Engineer: What surface of the target does this binder cover?

Analyst: A patch of helix, loop and strand on a RelE/ParE family plasmid stabilization protein from Bacillota. The binder has 91 residues and lays three helices against it. All structures and binding changes here are computed, not measured.

Engineer: The target sequence is: MFSLKLSSPSKEYFENLKTYLLAKFGEKVKKEVLAREEEKLDNLKSFPYLGIKAAKFSELLNGYYVLIDKYEYIFYRVDKKEKIIYIELILSTKEDLIQKIQNYFH

The starting binder is: MKKNDKNLTKKEVLKEIKKLKKKAKKIALKINEEAPEVAGNDPEALEKLIKKHLKVHKIIRKIRKLLKKLDKDDVESVEKEVNEVFQEAYA

Co-folded model of the target and the binder:
Amino acid sequence: MFSLKLSSPSKEYFENLKTYLLAKFGEKVKKEVLAREEEKLDNLKSFPYLGIKAAKFSELLNGYYVLIDKYEYIFYRVDKKEKIIYIELILSTKEDLIQKIQNYFH
Amino acid sequence: MKKNDKNLTKKEVLKEIKKLKKKAKKIALKINEEAPEVAGNDPEALEKLIKKHLKVHKIIRKIRKLLKKLDKDDVESVEKEVNEVFQEAYA
Repeated sequence: MFSLKLSSPSKEYFENLKTYLLAKFGEKVKKEVLAREEEKLDNLKSFPYLGIKAAKFSELLNGYYVLIDKYEYIFYRVDKKEKIIYIELILSTKEDLIQKIQNYFH
Repeated sequence: MKKNDKNLTKKEVLKEIKKLKKKAKKIALKINEEAPEVAGNDPEALEKLIKKHLKVHKIIRKIRKLLKKLDKDDVESVEKEVNEVFQEAYA
């Protein structure tokens, strides 16, 4: 079973999500949504290759994977030897994908 | 067939997981084929892709529930096989 390490931008994404959900919907909804996010990451620990190859979106993403769902793209890489998944960037599906990829990955 | 999840044998659990893996592979192959259309900023293509990912997530949830009924060696073996399904489909 793989472990997960979140990048600083990914940690910031979740902190912003927590603040947004609490302010907009209250504690109960915040807990429910965050539980679904946690389940998604737990699935990735068991199945690191659930994501498609991110190179399909940009050559800058060669060697990365992306998991796509209703609300977000999760970009990650897999270290098979150490059994670590590095969550590199999480973007809302409403964001400009190409601009954000260029800003983060160069 | 059917099923209550109660009292499933190991053989029945593995058979159901095999069925779910086959179903997931078919959907994953379509996800892989359709993914490049999302790069063109086509909202309809993104919606179609999301719907297929949600179906895969439901299948993964079902597989994980069934894995709780297996011993550690079988869990590890099935997890390896499921990962191979996605690696093959997304090649």

The first trial changes binder Asn32 to Gly and Gln87 to Arg. Asn32, in helix 1, hydrogen-bonds to target Lys56, and Gln87, in helix 3, rests on target Tyr49. What is that likely to do to binding?

Analyst: Likely diminish it greatly. Gly32 hardly reaches Lys56, and Arg87 keeps Tyr49 but brings positive charge near target Lys80. The lost bond or the repulsion could be responsible.

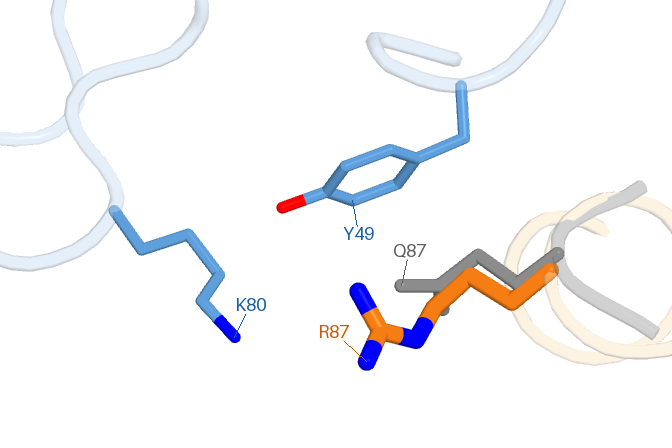
Gln87 to Arg near target Tyr49 and Lys80, with the old side chain gray, the new one orange and target residues blue. Dashes in these pictures mark polar contacts in a single prediction; the text goes by what most predictions agree on, which may be fewer bonds.

Engineer: Binder Glu79 and Val82, in helix 3, both touch target Phe47. With Glu79 to Val and Val82 to Gln, is binding tighter than in the current lead, the starting design?

Analyst: No, it is predicted to be far weaker. Both still touch Phe47, but binder Arg61 loses its salt bridge to target Glu39. Polar glutamine may suit the aromatic ring poorly, though the mutations aren't separated.

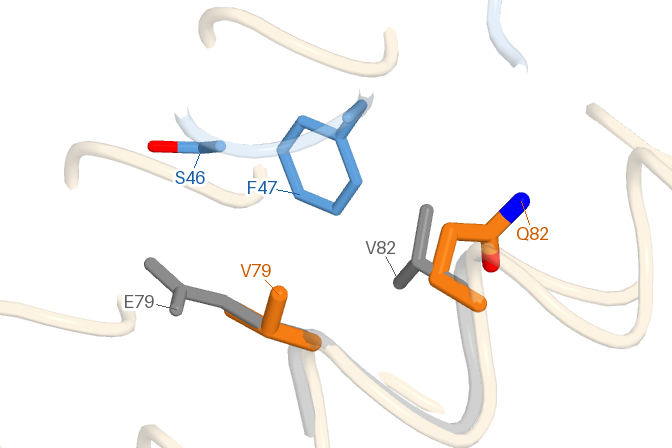
Glu79 to Val and Val82 to Gln, with target Ser46 and Phe47.

Engineer: Binder Leu46, in helix 2, contacts target Tyr73. Asn83, in helix 3, hydrogen-bonds to the target's Ser46 backbone and lies against Phe47, Pro48 and Tyr49. Characterise Leu46 to Lys with Asn83 to Glu.

Analyst: Unfavourable: predicted binding suffers. Lys46 trades Tyr73 for a bond to the target's Thr93 backbone, and Glu83 retains only Tyr49. Unlike asparagine's amide, a carboxylate cannot donate a hydrogen bond to a backbone carbonyl, which may contribute.

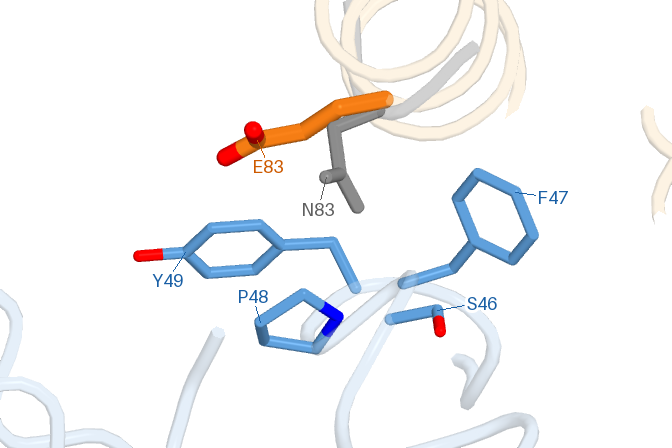
Asn83 to Glu, with target Ser46, Phe47, Pro48 and Tyr49.

Engineer: Is Glu79 to Leu alone, at that contact with target Phe47, worth synthesizing for tighter binding?

Analyst: Probably not; computed binding looks unchanged. Leucine also leans on Phe47, so the contact apparently doesn't need a charge.

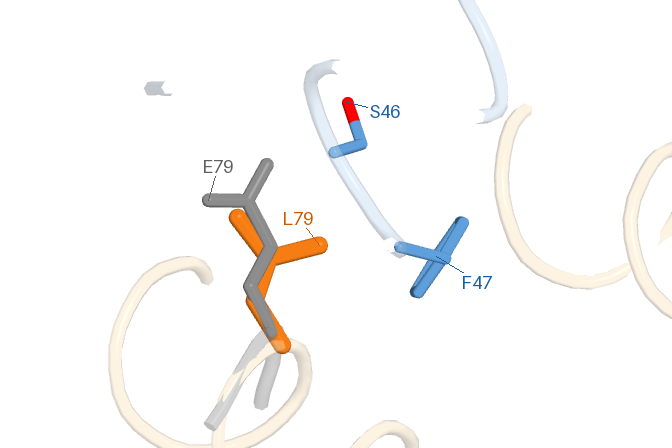
Glu79 to Leu, with target Ser46 and Phe47.

Engineer: Binder Tyr90, at the end of helix 3, covers target Gly51 and Ile52. Does Tyr90 to Arg, with Glu79 to Phe beside target Phe47, give a tighter or looser binder?

Analyst: Much looser, by prediction. The binder has no reliable placement, so I can't describe new contacts. Losing a flat ring over the target's glycine is a plausible cause, but only an inference.

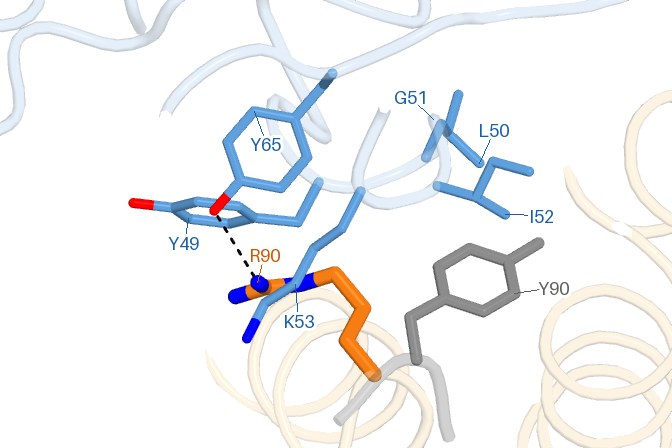
Tyr90 to Arg, with the target stretch from Tyr49 to Lys53, and Tyr65.

Engineer: Binder Lys30, in helix 1, has no persistent contact with the target. What verdict would you give Lys30 to Glu?

Analyst: Neutral; modelled binding is flat. The glutamate makes no lasting contact either, which probably explains why reversing the charge matters so little.

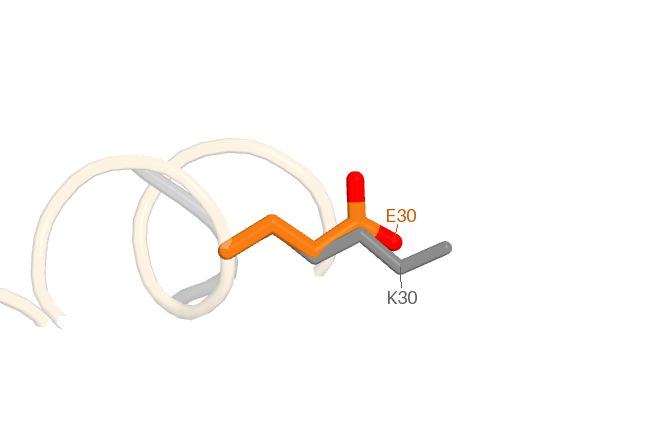
Lys30 to Glu, with no target residue close enough to draw.

Engineer: Binder Val82 touches target Phe47, and Asn83 grips the target from Ser46 to Tyr49. What are Val82 to Leu and Asn83 to His likely to do?

Analyst: Likely diminish binding sharply, and the bound arrangement becomes uncertain. Both side chains grow, so they may crowd the loop around Phe47, but I can't assign the blame to either.

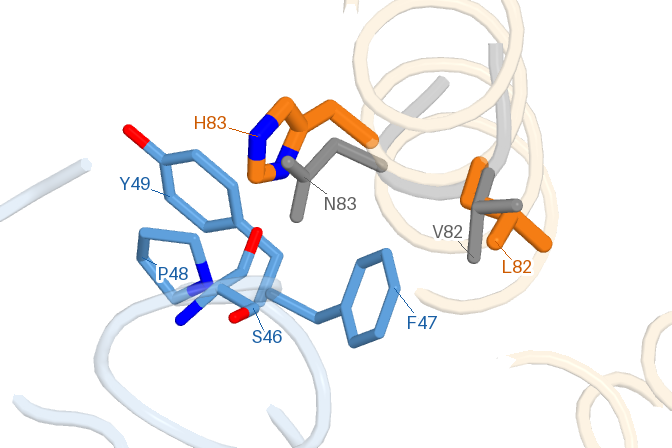
Val82 to Leu and Asn83 to His, with target Ser46, Phe47, Pro48 and Tyr49.

Engineer: Binder Arg64, in helix 2, hydrogen-bonds to target Asn43 and touches Asp42 and Phe47. Does Arg64 to His, with Tyr90 to Val over target Gly51 and Ile52, bind more tightly than the current lead?

Analyst: No; expected binding is far weaker, with no trustworthy docking to inspect. Histidine lacks arginine's reach and valine lacks tyrosine's broad face, and either could matter.

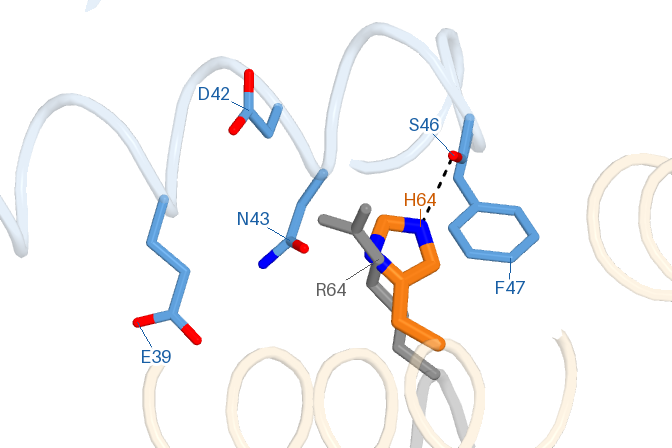
Arg64 to His, with target Glu39, Asp42, Asn43, Ser46 and Phe47.

Engineer: Characterise Glu79 to Asp with Tyr90 to Ala, at the contacts with target Phe47 and with Gly51 and Ile52, respectively.

Analyst: Very unfavourable: predicted binding suffers badly, and the complex is again poorly defined. Alanine could cover little of what the ring covers. Tyr90 keeps recurring in these losses, though always alongside another mutation.

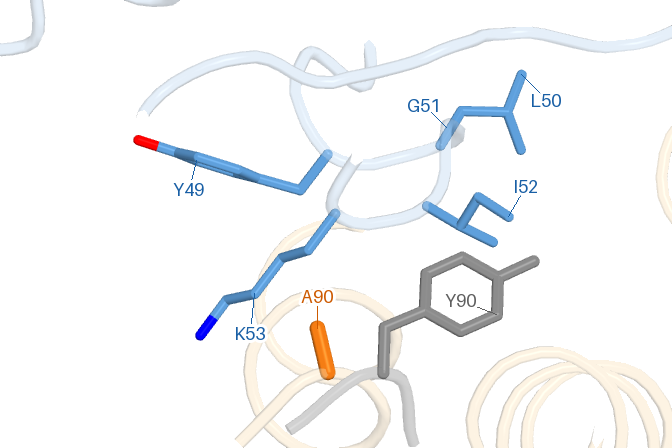
Tyr90 to Ala, with the target stretch from Tyr49 to Lys53.

Engineer: Is Leu46 to Arg, where the binder meets target Tyr73, worth making?

Analyst: Probably not; predicted binding is about the same. Arginine hydrogen-bonds to Tyr73 and the target's Thr93 backbone, perhaps offsetting the lost leucine contact. Since positive charge is tolerated here, Asn83 to Glu looks the likelier culprit in the earlier pair with Lys46.

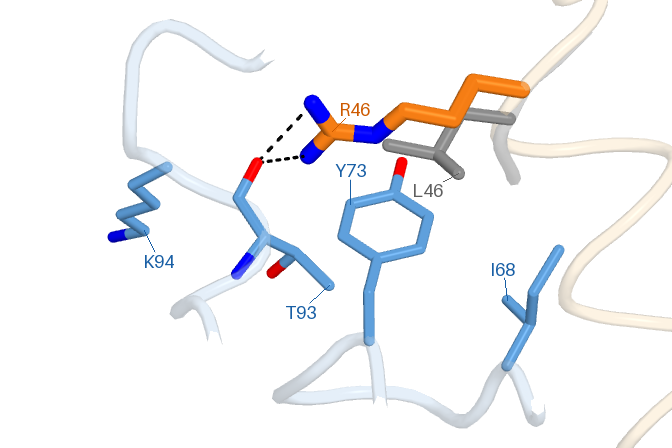
Leu46 to Arg, with target Ile68, Tyr73, Thr93 and Lys94.

Engineer: And Glu79 to Tyr, against target Phe47: tighter or looser?

Analyst: Neither; computed affinity roughly matches the current lead. Tyrosine lies on target Ser46 and Phe47, and binder Arg64 gains a bond to Ser46. A ring fits here, which points suspicion toward Arg90 in the earlier pair with Phe79.

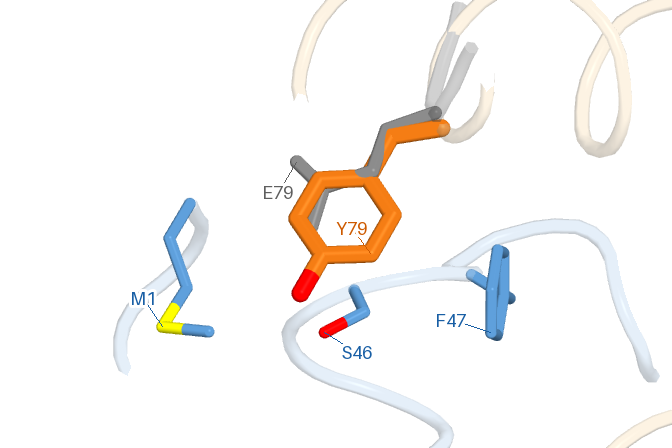
Glu79 to Tyr, with target Met1, Ser46 and Phe47.

Engineer: Binder Ile60, in helix 2, sits against target Asn43, Phe47 and Leu50. Your verdict on Ile60 to Leu?

Analyst: Neutral; predicted binding is flat. Leucine keeps Phe47 and Leu50, while binder His57 picks up hydrogen bonding to Asn43 and loses target Leu67. Equal bulk seems to rearrange contacts without net benefit.

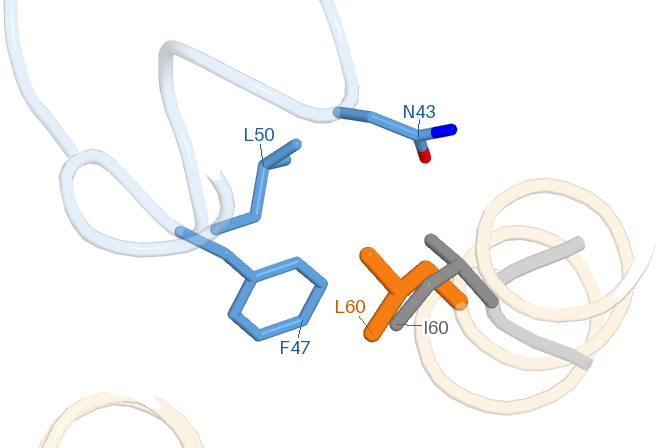
Ile60 to Leu, with target Asn43, Phe47 and Leu50.

Engineer: What are Asn32 to Gln and Tyr90 to Gln likely to do, given the bond to target Lys56 and the ring over target Gly51 and Ile52?

Analyst: Likely diminish binding greatly. Gln32 touches Lys56 without the hydrogen bond. Gln90 bonds to the target's Tyr49 and Gly51 backbone and reaches Lys53 and Tyr65, but leaves Ile52. The new polar contacts apparently can't repay what the pair gives up.

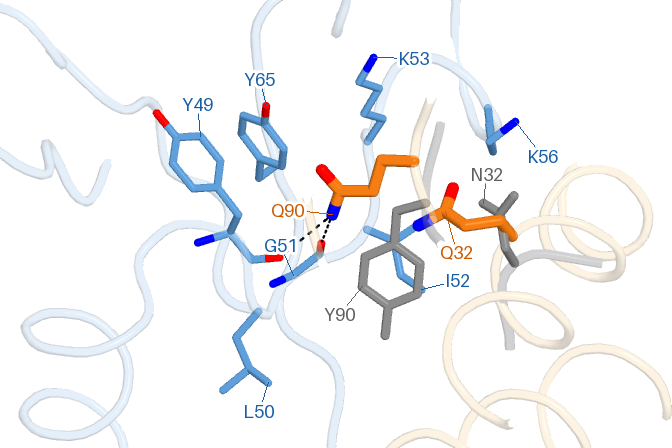
Asn32 to Gln and Tyr90 to Gln, with target residues including Tyr49, Gly51, Ile52, Lys53, Lys56 and Tyr65.

Engineer: Does Arg64 to Leu, at the contact with target Asp42, Asn43 and Phe47, bind more tightly than the current lead?

Analyst: No, modelled binding is essentially unchanged. Leucine rests on Asn43 and Phe47 without the hydrogen bond, and binder Glu79 gains one to target Ser46. Arginine seems dispensable, which suggests, without proving, that Val90 hurt the pair with His64.

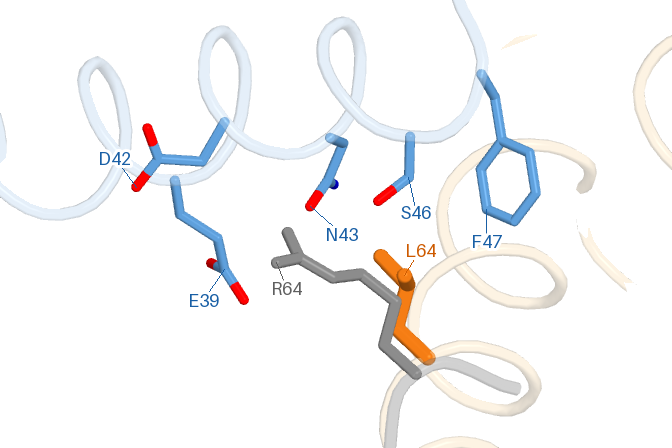
Arg64 to Leu, with target Glu39, Asp42, Asn43, Ser46 and Phe47.

Engineer: Binder Val38, in helix 1, touches target Phe57. Characterise Val38 to Ile.

Analyst: Neutral: predicted binding is unaltered. Isoleucine meets the same ring, and its extra carbon finds no new partner.

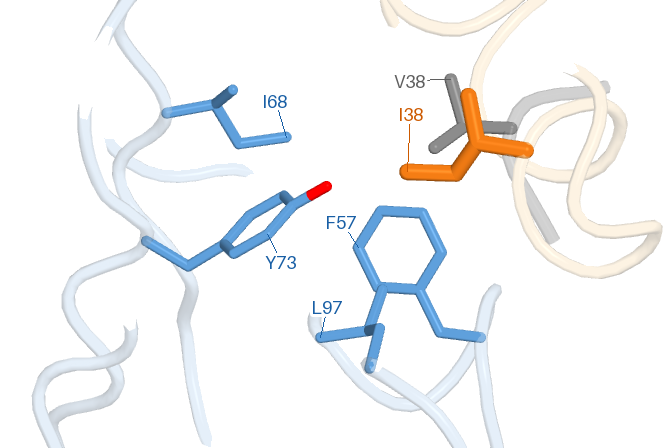
Val38 to Ile, with target Phe57, Ile68, Tyr73 and Leu97.

Engineer: Also in helix 1, binder Ala35 only grazes target Ile52, Lys56 and Phe57, and Ala39 rests on Phe57. Is Ala35 to Phe with Ala39 to Pro worth synthesizing?

Analyst: Probably not; expected binding looks unchanged. The backbones of Phe35 and binder Val38 bond to Lys56, but Pro39 has no stable contact, and binder Leu46 leaves target Tyr73. Gains and losses may cancel.

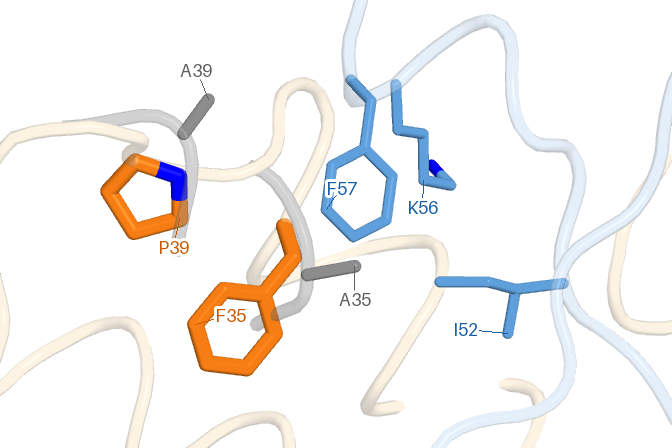
Ala35 to Phe and Ala39 to Pro, with target Ile52, Lys56 and Phe57.

Engineer: Is Ile60 to Ala, facing target Asn43, Phe47 and Leu50, tighter or looser?

Analyst: Tighter, by prediction, and it becomes the current lead. Alanine keeps Phe47, binder Ile63 joins it there, and binder His57 reaches Leu50 and makes a backbone hydrogen bond to Asn43. That bond also appears with Leu60, so it can't be the whole explanation. A smaller side chain may let helix 2 settle better than either bulky one does.

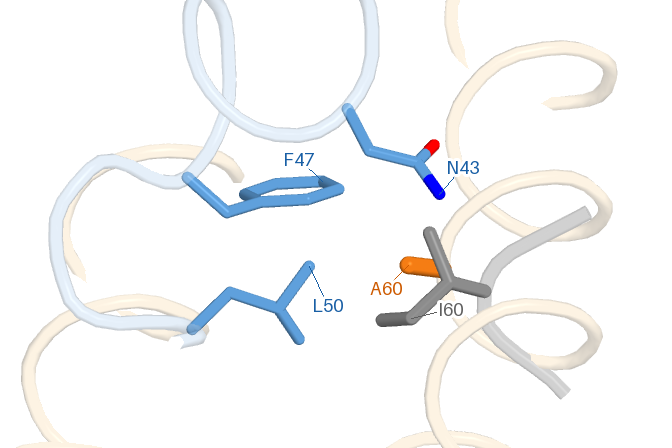
Ile60 to Ala, with target Asn43, Phe47 and Leu50.

Engineer: With Ala60 in place, what is your verdict on Val38 to Glu and Tyr90 to Glu, which touch target Phe57 and target Gly51 and Ile52, respectively?

Analyst: Unfavourable; computed binding goes down from the current lead. Glu38 scarcely meets Phe57, and Glu90 shifts to target Lys53. Binder His57 loses its bond to target Asn43, and Asn83 loses part of its hold on the loop. Charged groups probably suit these nonpolar spots poorly.

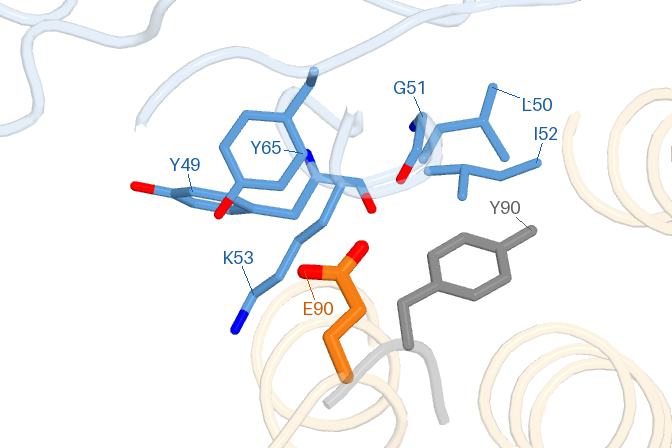
Tyr90 to Glu, with the target stretch from Tyr49 to Lys53, and Tyr65.

Engineer: Binder Ala35 sits just short of target Ile52, Lys56 and Phe57, and His53, in helix 2, touches target Ile68. What are Ala35 to Val and His53 to Met likely to do to the Ala60 design?

Analyst: Likely enhance binding, making this the current lead. Val35 presses on Ile52 and Lys56, Met53 spans Ile52 and Ile68, and binder Ile50 also reaches Ile68. Together they seem to enclose the target's isoleucines in nonpolar surface, though neither mutation can claim the credit alone.

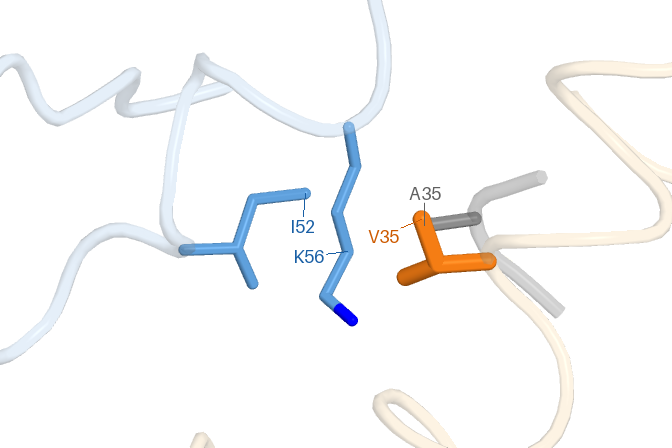
Ala35 to Val, with target Ile52 and Lys56.

Engineer: Which design is best overall?

Analyst: That one, carrying Ala35 to Val, His53 to Met and Ile60 to Ala. It is predicted to bind far better than the start, with a confidently modelled interface.

Its sequence is: MKKNDKNLTKKEVLKEIKKLKKKAKKIALKINEEVPEVAGNDPEALEKLIKKMLKVHKIARKIRKLLKKLDKDDVESVEKEVNEVFQEAYA

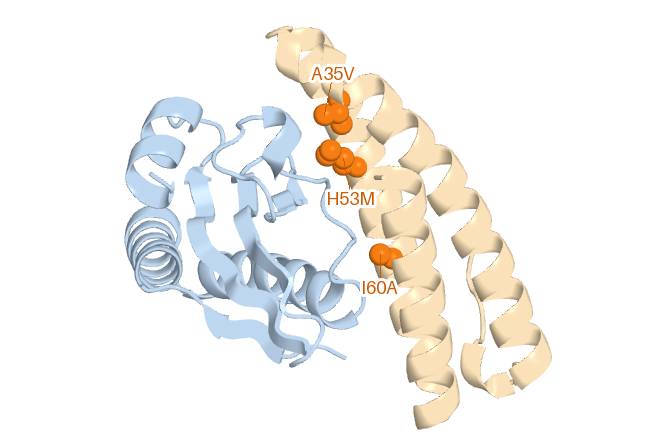
The final complex, with the target pale blue, the binder pale orange and side chains that differ from the start as orange spheres.

Engineer: So what does this target want from a binder?

Analyst: The predictions favor close nonpolar packing around target Phe47 and Leu50, with a small residue at binder position 60 and with Ile63, Val82 and Phe86 nearby. They favor Val35 and Met53 together over target Ile52, with Met53 and Ile50 covering target Ile68. Binder Asn83 supplies an amide for the loop backbone, and Tyr90 a ring over target Gly51 and Ile52. Binder His57 bonds to target Asn43, while Arg61 and Arg64 face target Glu39.

They argue against replacing binder Asn32, Val82, Asn83 or Tyr90, and against placing positive charge near target Lys80, although all that evidence comes from paired mutations. The single substitutions at binder positions 30, 38, 46, 64 and 79 are tolerated but bring no predicted gain.